The binder covers an arginine-rich face of a YlxR domain-containing protein from Corynebacterium. This surface combines several strand residues with a loop that carries a leucine, a proline and two glycines. The binder is a helical, 65-residue miniprotein.

Target sequence: MSEGTCTSVPSQGPVRTCIASRRTLPVQRLLRCVAVRDGDGADATVRVVPDPRRRLPGRGAWITPTVEAYETAVQRRAFARALHVPADADTQLVLEHIGAAKEKETDY

Starting binder: GMTVKDILRLYKESGMDKDEFYERFDEQYPEYAKELELFDRTIQATMKANGVESAEEAIKILLLQ

The two are predicted to dock like this:
């Protein structure tokens, strides 16, 4: 019955689509990011911040927490599209979060 | 028009998580995108003003007002 047991999956945890890979994954494998807007009107600045505790309000952009996924998302403007913010929104805090969490990754 | 309090009620009555709610709101009420942004900022301001750590706690505070 393994191929048929998925007709009802009531207790699966929540899933989201990674903005870089476009694959749907459990939220435990993804980093939620949100936009934070500073200021009003034309002078507002927008930053994308990591929300690892999933506590911040707003639209979420969900990304696999790797440098490769981050670079893909920036190149494709995927943060801006998912968060409904200008393409020049500052995403550096997301990269810093990923780098701090990935000690096993070799840096040069 | 639609107010932040209206959106707050829609959210709580929906039973959705916040990511699902924003997606559904964008689909059903695209003309109120600025009001949704104000809703978001109001929650953030409430978190800061009351020293609470989560959007859900801020929403509880706003609903009591």
């Amino acid at each position: 019955m393994s191929e048929g047991t998925c007709t009802s999956v009531p207790s699966q945890g929540p899933v989201r689509t990674c903005i870089a890979s476009r694959r749907t994954l459990p939220v435990q494998r993804l980093l939620r990011c949100v936009a934070v807007r500073d200021g009003d009107g034309a002078d507002a600045t927008v930053r994308v911040v990591p929300d690892p505790r999933r506590r911040l309000p707003g639209r979420g952009a969900w990304i696999t927490p790797t440098v490769e996924a981050y670079e893909t998302a920036v190149q494709r403007r995927a943060f801006a599209r998912a968060l409904h913010v200008p393409a020049d929104a500052d995403t550096q805090l997301v990269l810093e979060h990923i780098g701090a969490a990935k000690e096993k990754e070799t840096d040069y | 028009g639609m107010t932040v309090k209206d959106i707050l009620r829609l959210y709580k009555e929906s039973g959705m998580d916040k990511d699902e709610f924003y997606e559904r709101f964008d689909e059903q009420y695209p003309e109120y995108a600025k009001e949704l942004e104000l809703f978001d900022r109001t929650i953030q301001a409430t978190m800061k003003a009351n020293g609470v750590e989560s959007a859900e706690e801020a929403i509880k505070i706003l609903l009591l007002q």

Every structure and outcome here comes from computational prediction, with nothing measured at the bench. Each variant is built from and compared with the reference, meaning the best design so far. Replacements always refer to binder residues.

## Variant 1: D19L, M47I

D19, in helix 2, forms a salt bridge with target R32, hydrogen bonds to the target's G60 backbone and rests against its W62. M47, in helix 3, touches target P57. The predicted effect on binding is strongly unfavorable. No reliable binding mode emerges, plausibly because leucine can supply neither of the aspartate's polar interactions.

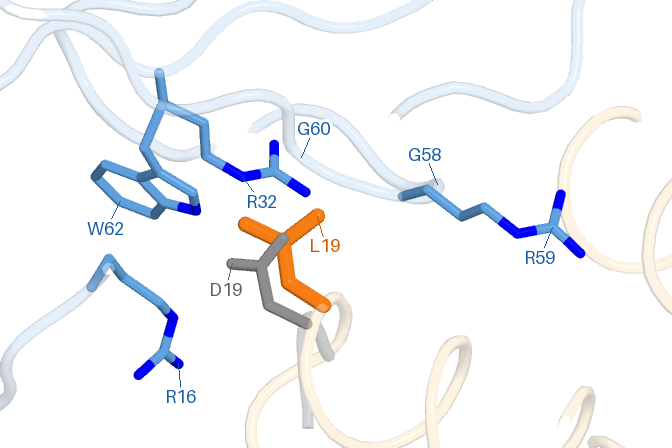
D19L overlaid on the reference pose near target R32, G60 and W62, with the old side chain gray, the new one orange and target residues blue. These views use one predicted model apiece and draw its polar contacts as dashes; only those that persist from model to model count as bonds in the text.

## Variant 2: D19R, E37D, E53L

Besides D19, this changes E37 in helix 3, which pairs with target R37, and loop residue E53, which makes a backbone hydrogen bond with target R55. This binder is predicted to be a much weaker hit than the reference. Its placement is uncertain. Arginine at 19 probably repels target R32, and the shorter D37 may struggle to reach its partner.

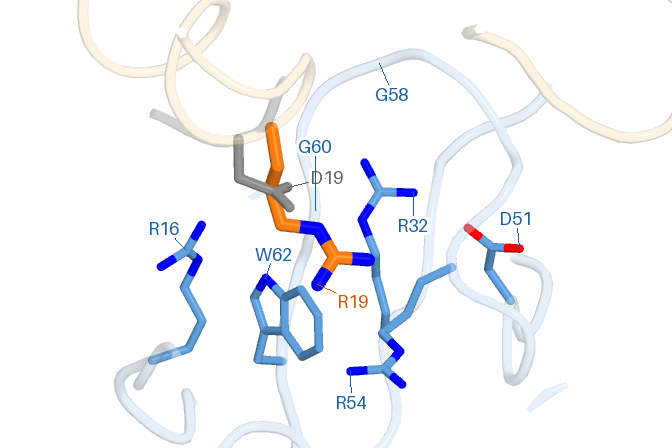
D19R overlaid on the reference pose near target R16, R32 and W62.

## Variant 3: D26L, R41E, M47D

D26 in helix 2 forms a salt bridge with target R59, R41 in helix 3 sits near the like-charged target R37, and M47 touches target P57. The variant shows far poorer predicted binding, with no dependable pose. Any relief of repulsion at 41 seems outweighed by losing a salt bridge and putting a carboxylate beside proline.

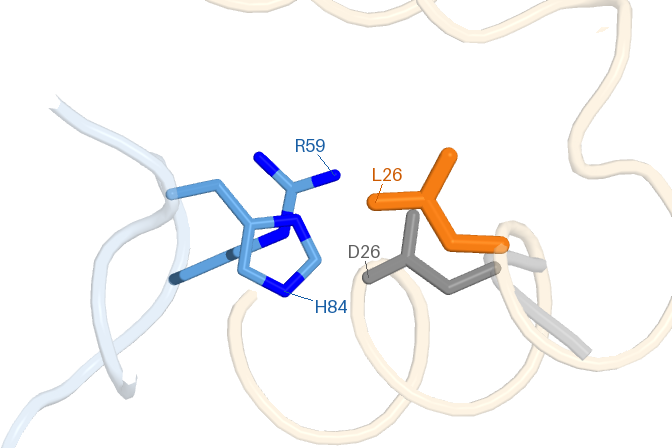
D26L overlaid on the reference pose near target R59 and H84.

## Variant 4: K18Q, M47V, A55W

K18 in helix 2 lies against target L56 and the like-charged R32, and hydrogen bonds to the target's R54 backbone. M47 and A55 (helix 4) touch target P57, and A55 also shares a backbone hydrogen bond with target R55. Together, these replacements appear to disfavor binding in the model.

Q18 now touches target P57 and hydrogen bonds to the target backbone at L56 and G58. W55 keeps alanine's contacts, but V47 only grazes the proline, and binder D40, Q44 and E53 lose contacts. The altered side-chain sizes may shift how the binder sits.

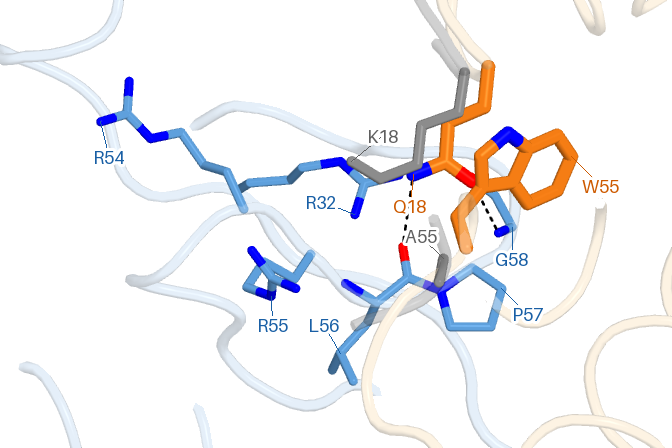
K18Q and A55W near target R32, R55, L56, P57 and G58.

## Variant 5: D19L, I43L

D19, the partner of target R32, changes along with I43, a helix 3 residue resting on target P57. The computed call is strongly unfavorable, and the complex cannot be placed reliably. Since I43L is conservative, losing the aspartate is the likelier cause.

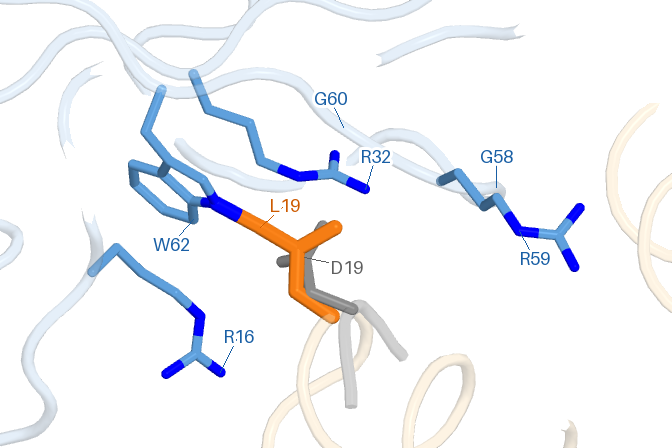
D19L near target R16, R32, G60 and W62.

## Variant 6: D19H, Q44N, E53R

Q44 in helix 3 touches target P57, while D19 and E53 engage target R32 and R55 respectively. The prediction is a far weaker hit than the reference, without a settled pose. Histidine lacks aspartate's negative charge, and R53 brings a positive one toward an arginine, so electrostatics may explain it.

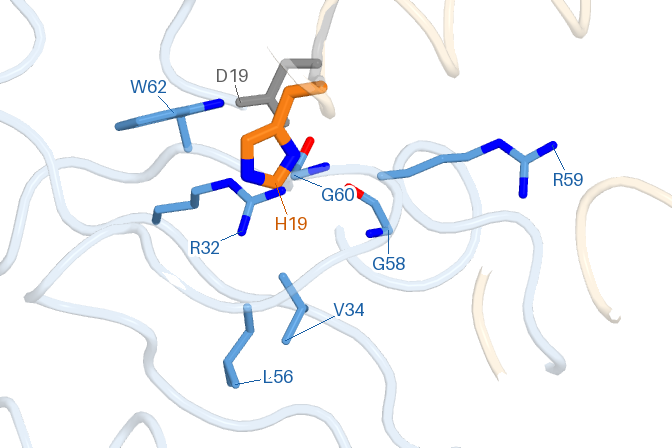
D19H overlaid on the reference pose near target R32, G60 and W62.

## Variant 7: K18D, R41Y, A55W

K18 and R41 sit near target R32 and R37 respectively, and A55 lies against target P57. Modelled binding is much poorer, and no trustworthy pose results. Removing like charges is evidently not enough here. The two new aromatics may crowd the interface, or aspartate may be a poor neighbor for target L56.

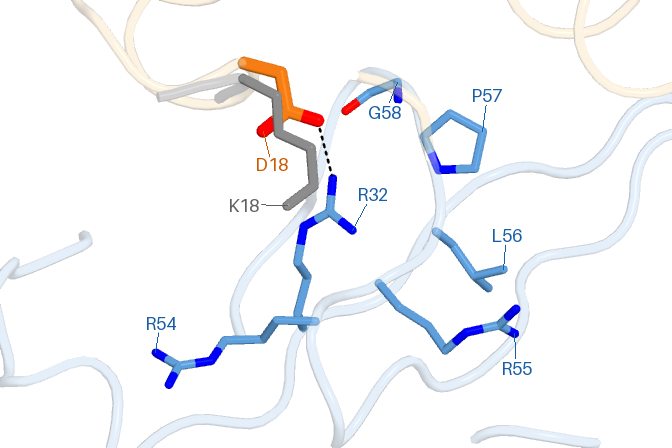
K18D near target R32, R54 and L56.

## Variant 8: Q44M, S54T

Q44 rests on target P57, and loop residue S54 just brushes target R55. Taken together, the replacements appear to favor binding in the prediction. M44 keeps the proline contact with a less polar side chain, and T54 now lies against target R55. Better nonpolar packing at either site could account for the gain. Both carry forward into the new reference.

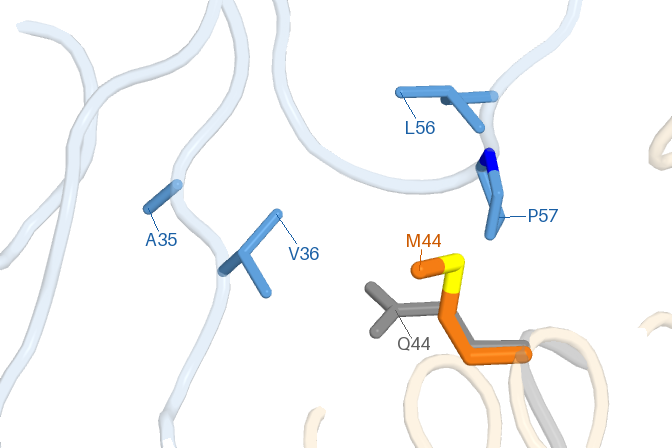
Q44M near target V36, L56 and P57.

## Variant 9: D19L, D26N, E53D

D19 and D26 form salt bridges with target R32 and R59, and E53 contacts target R55. The predicted verdict is heavily unfavorable, with no clear binding mode. Neutralizing both helix 2 acids probably removes much of the attraction to this basic surface.

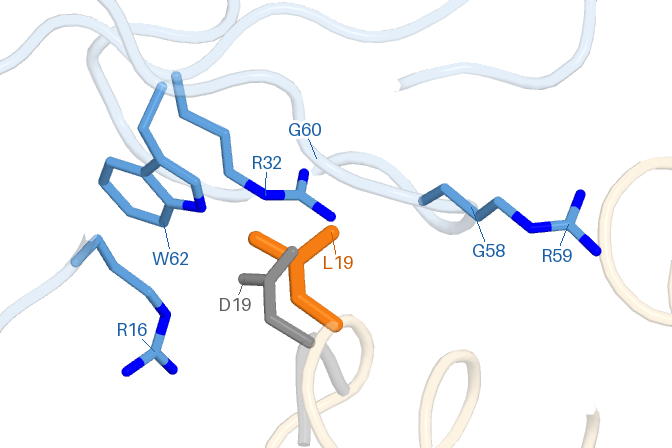
D19L overlaid on the reference pose near target R32, R59 and W62.

## Variant 10: D26L, M47D

D26 pairs with target R59, while M47 in this reference lightly touches target R55, L56 and P57. This binder is modelled as a much weaker hit, and its position is unresolved. The pair scores against binding even without R41E, presumably through the lost salt bridge, a charge near nonpolar residues, or both.

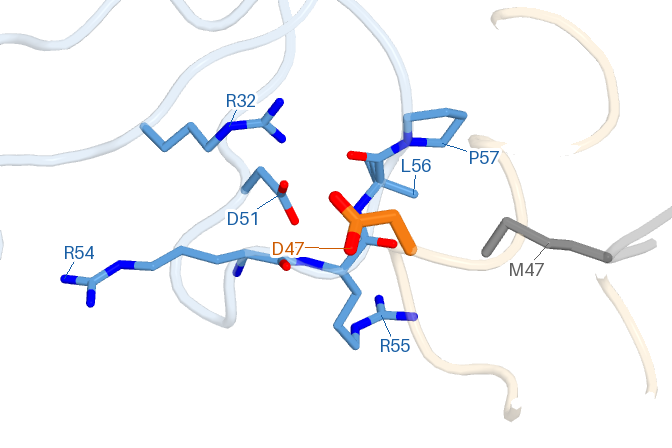
M47D overlaid on the reference pose near target R55, L56 and P57.

## Variant 11: K18E, D19N, I43Q

K18 and D19 both meet target R32, and I43 sits on target P57. The variant shows far poorer computed binding and no convincing pose. Asparagine keeps aspartate's shape without its charge, and an acid next door does not appear to compensate. Making position 43 polar may also hurt.

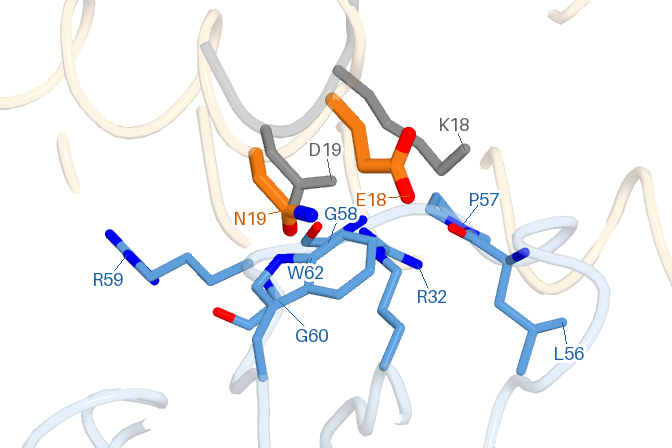
K18E and D19N overlaid on the reference pose near target R32, L56 and W62.

## Variant 12: M44I, E53I, A55G

M44 and A55 touch target P57, while E53 and A55 make backbone hydrogen bonds with target R55. In combination, these replacements are predicted to strongly disfavor binding.

I44 only skims the proline, and I53 retains just a faint contact with target R55. G55 keeps its backbone bond but loses the proline contact. Although M47 now rests on target P57, thinner packing around this loop is the likely problem, and glycine may also loosen helix 4.

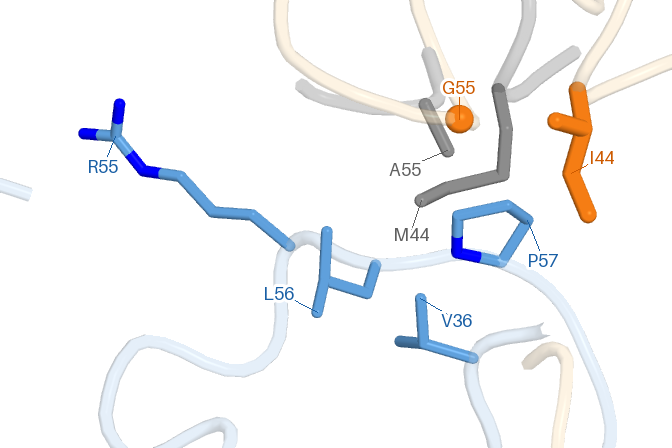
A55G and M44I near target V36, R55 and P57.

## Variant 13: D19L, M44E

D19 pairs with target R32, and M44 covers target P57. The computed call is again strongly unfavorable, with no reliable placement. The chemistry looks mismatched twice over: a nonpolar group faces arginine and a charged one faces proline.

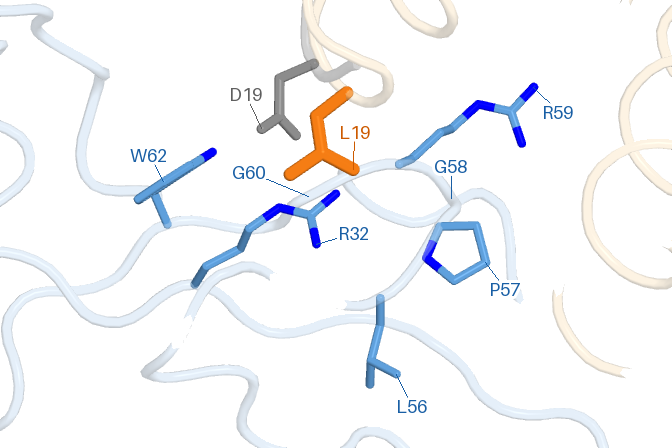
D19L overlaid on the reference pose near target R32, P57 and W62.

## Variant 14: D17Q, E37R, D40F

Loop residue D17 and helix 3 residue E37 form salt bridges with target R16 and R37, while D40 grazes target P57 and G58. The model makes this a far weaker hit than the reference and cannot settle on a pose. Both ion pairs are removed, one in favor of likely repulsion, and phenylalanine may be too large beside the loop.

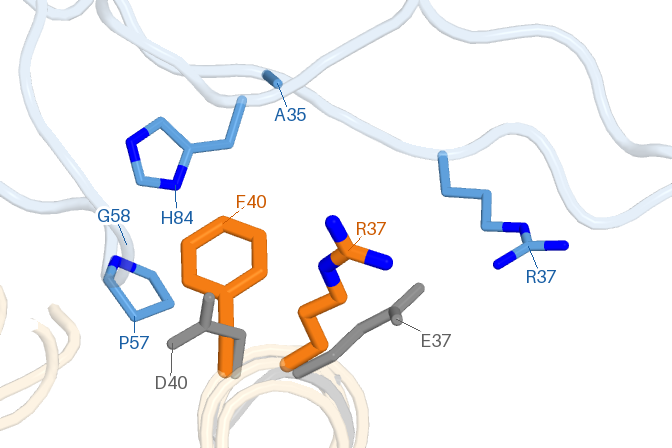
E37R and D40F overlaid on the reference pose near target R37, P57 and G58.

## Variant 15: K18I, Q28E, D40T

K18 contacts target R32, R54 and L56, Q28 in helix 2 has no lasting target contact, and D40 grazes target P57 and G58. This variant shows better predicted binding.

I18 and T40 both settle against target P57, E28 stays clear of the target, and binder D19 gains a salt bridge with target R16. Since variants with glutamine or an acid at 18 fare worse, nonpolar packing may matter more than simply removing the positive charge, though no replacement is isolated. All three join the reference.

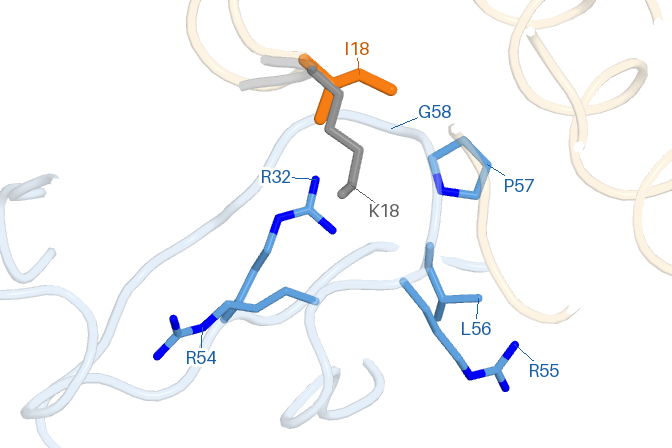
K18I near target R32, L56 and P57.

## Variant 16: G1S, T46S, L64A

G1 at the N-terminus, T46 in helix 3 and L64 in helix 4 make no persistent contact with the target. As a set, the replacements appear to favor binding in the model. The new residues make none either, so contacts do not explain the gain. All three are kept in the reference.

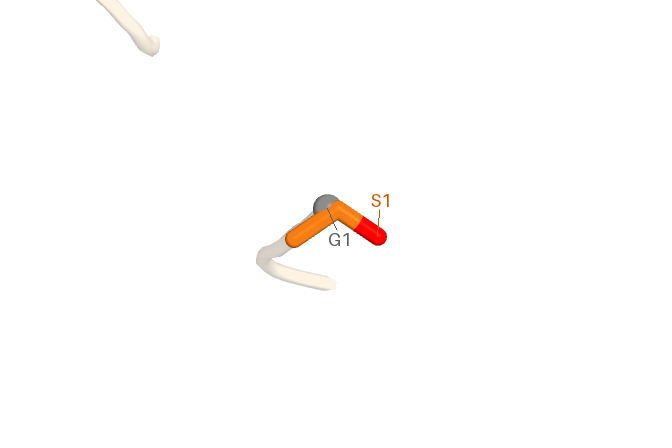
G1S, with no target residue near enough to draw.

## Variant 17: T40I, M47D, T54D

T40, M47 and T54 lie against target P57, L56 and R55 respectively. The predicted effect on binding is strongly unfavorable, and no dependable pose remains. As with the earlier M47D variants, a carboxylate beside the loop's nonpolar residues is a plausible cause, though the other replacements may contribute.

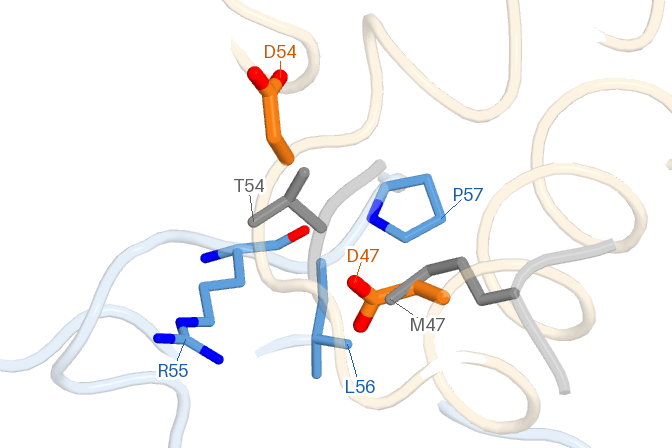
M47D and T54D overlaid on the reference pose near target R55, L56 and P57.

## The final design and what the target wants

The best design overall is variant 16, carrying G1S, K18I, Q28E, D40T, Q44M, T46S, S54T and L64A. It is predicted to bind far better than the start, with a confidently modelled interface.

Final binder: SMTVKDILRLYKESGMDIDEFYERFDEEYPEYAKELELFTRTIMASMKANGVETAEEAIKILLAQ

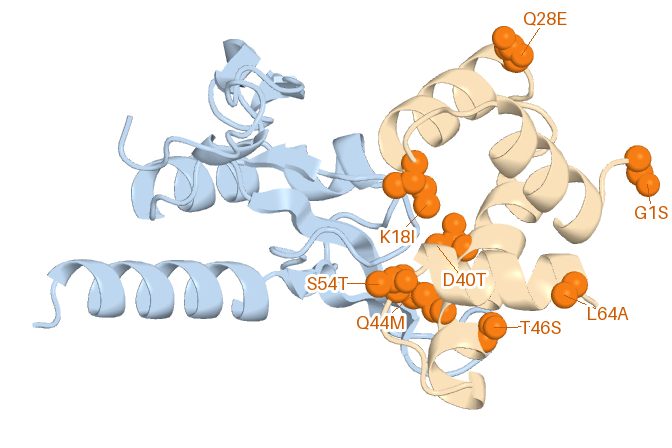
The whole final complex, with the target pale blue, the binder pale orange and side chains that differ from the start as orange spheres.

The predictions favor acids facing the target's arginines: binder D17 with R16, D26 with R59, E37 with R37 and E53 with R55. Binder D19 looks central, pairing with target R16 and R32 and hydrogen bonding to target W62 and the G60 backbone. Every variant replacing it is predicted to bind far worse, although each carries other changes. Binder Y22, never varied, lies along target G58 and R59 and hydrogen bonds to the G58 backbone.

Around target P57, the predictions favor uncharged, largely nonpolar side chains of small to medium size: binder I18, T40, I43, M44 and A55. Binder M44 also reaches target V36, M47 covers target L56, and T54 lies against target R55, whose backbone bonds to that of binder A55.

They argue against neutralizing or reversing the paired acids and, more tentatively, against aromatics at binder 40 or 55 and glycine at 55. Despite the target's positive charge, they also discourage acids at binder 18, 44 and 47, which face the nonpolar part of its loop.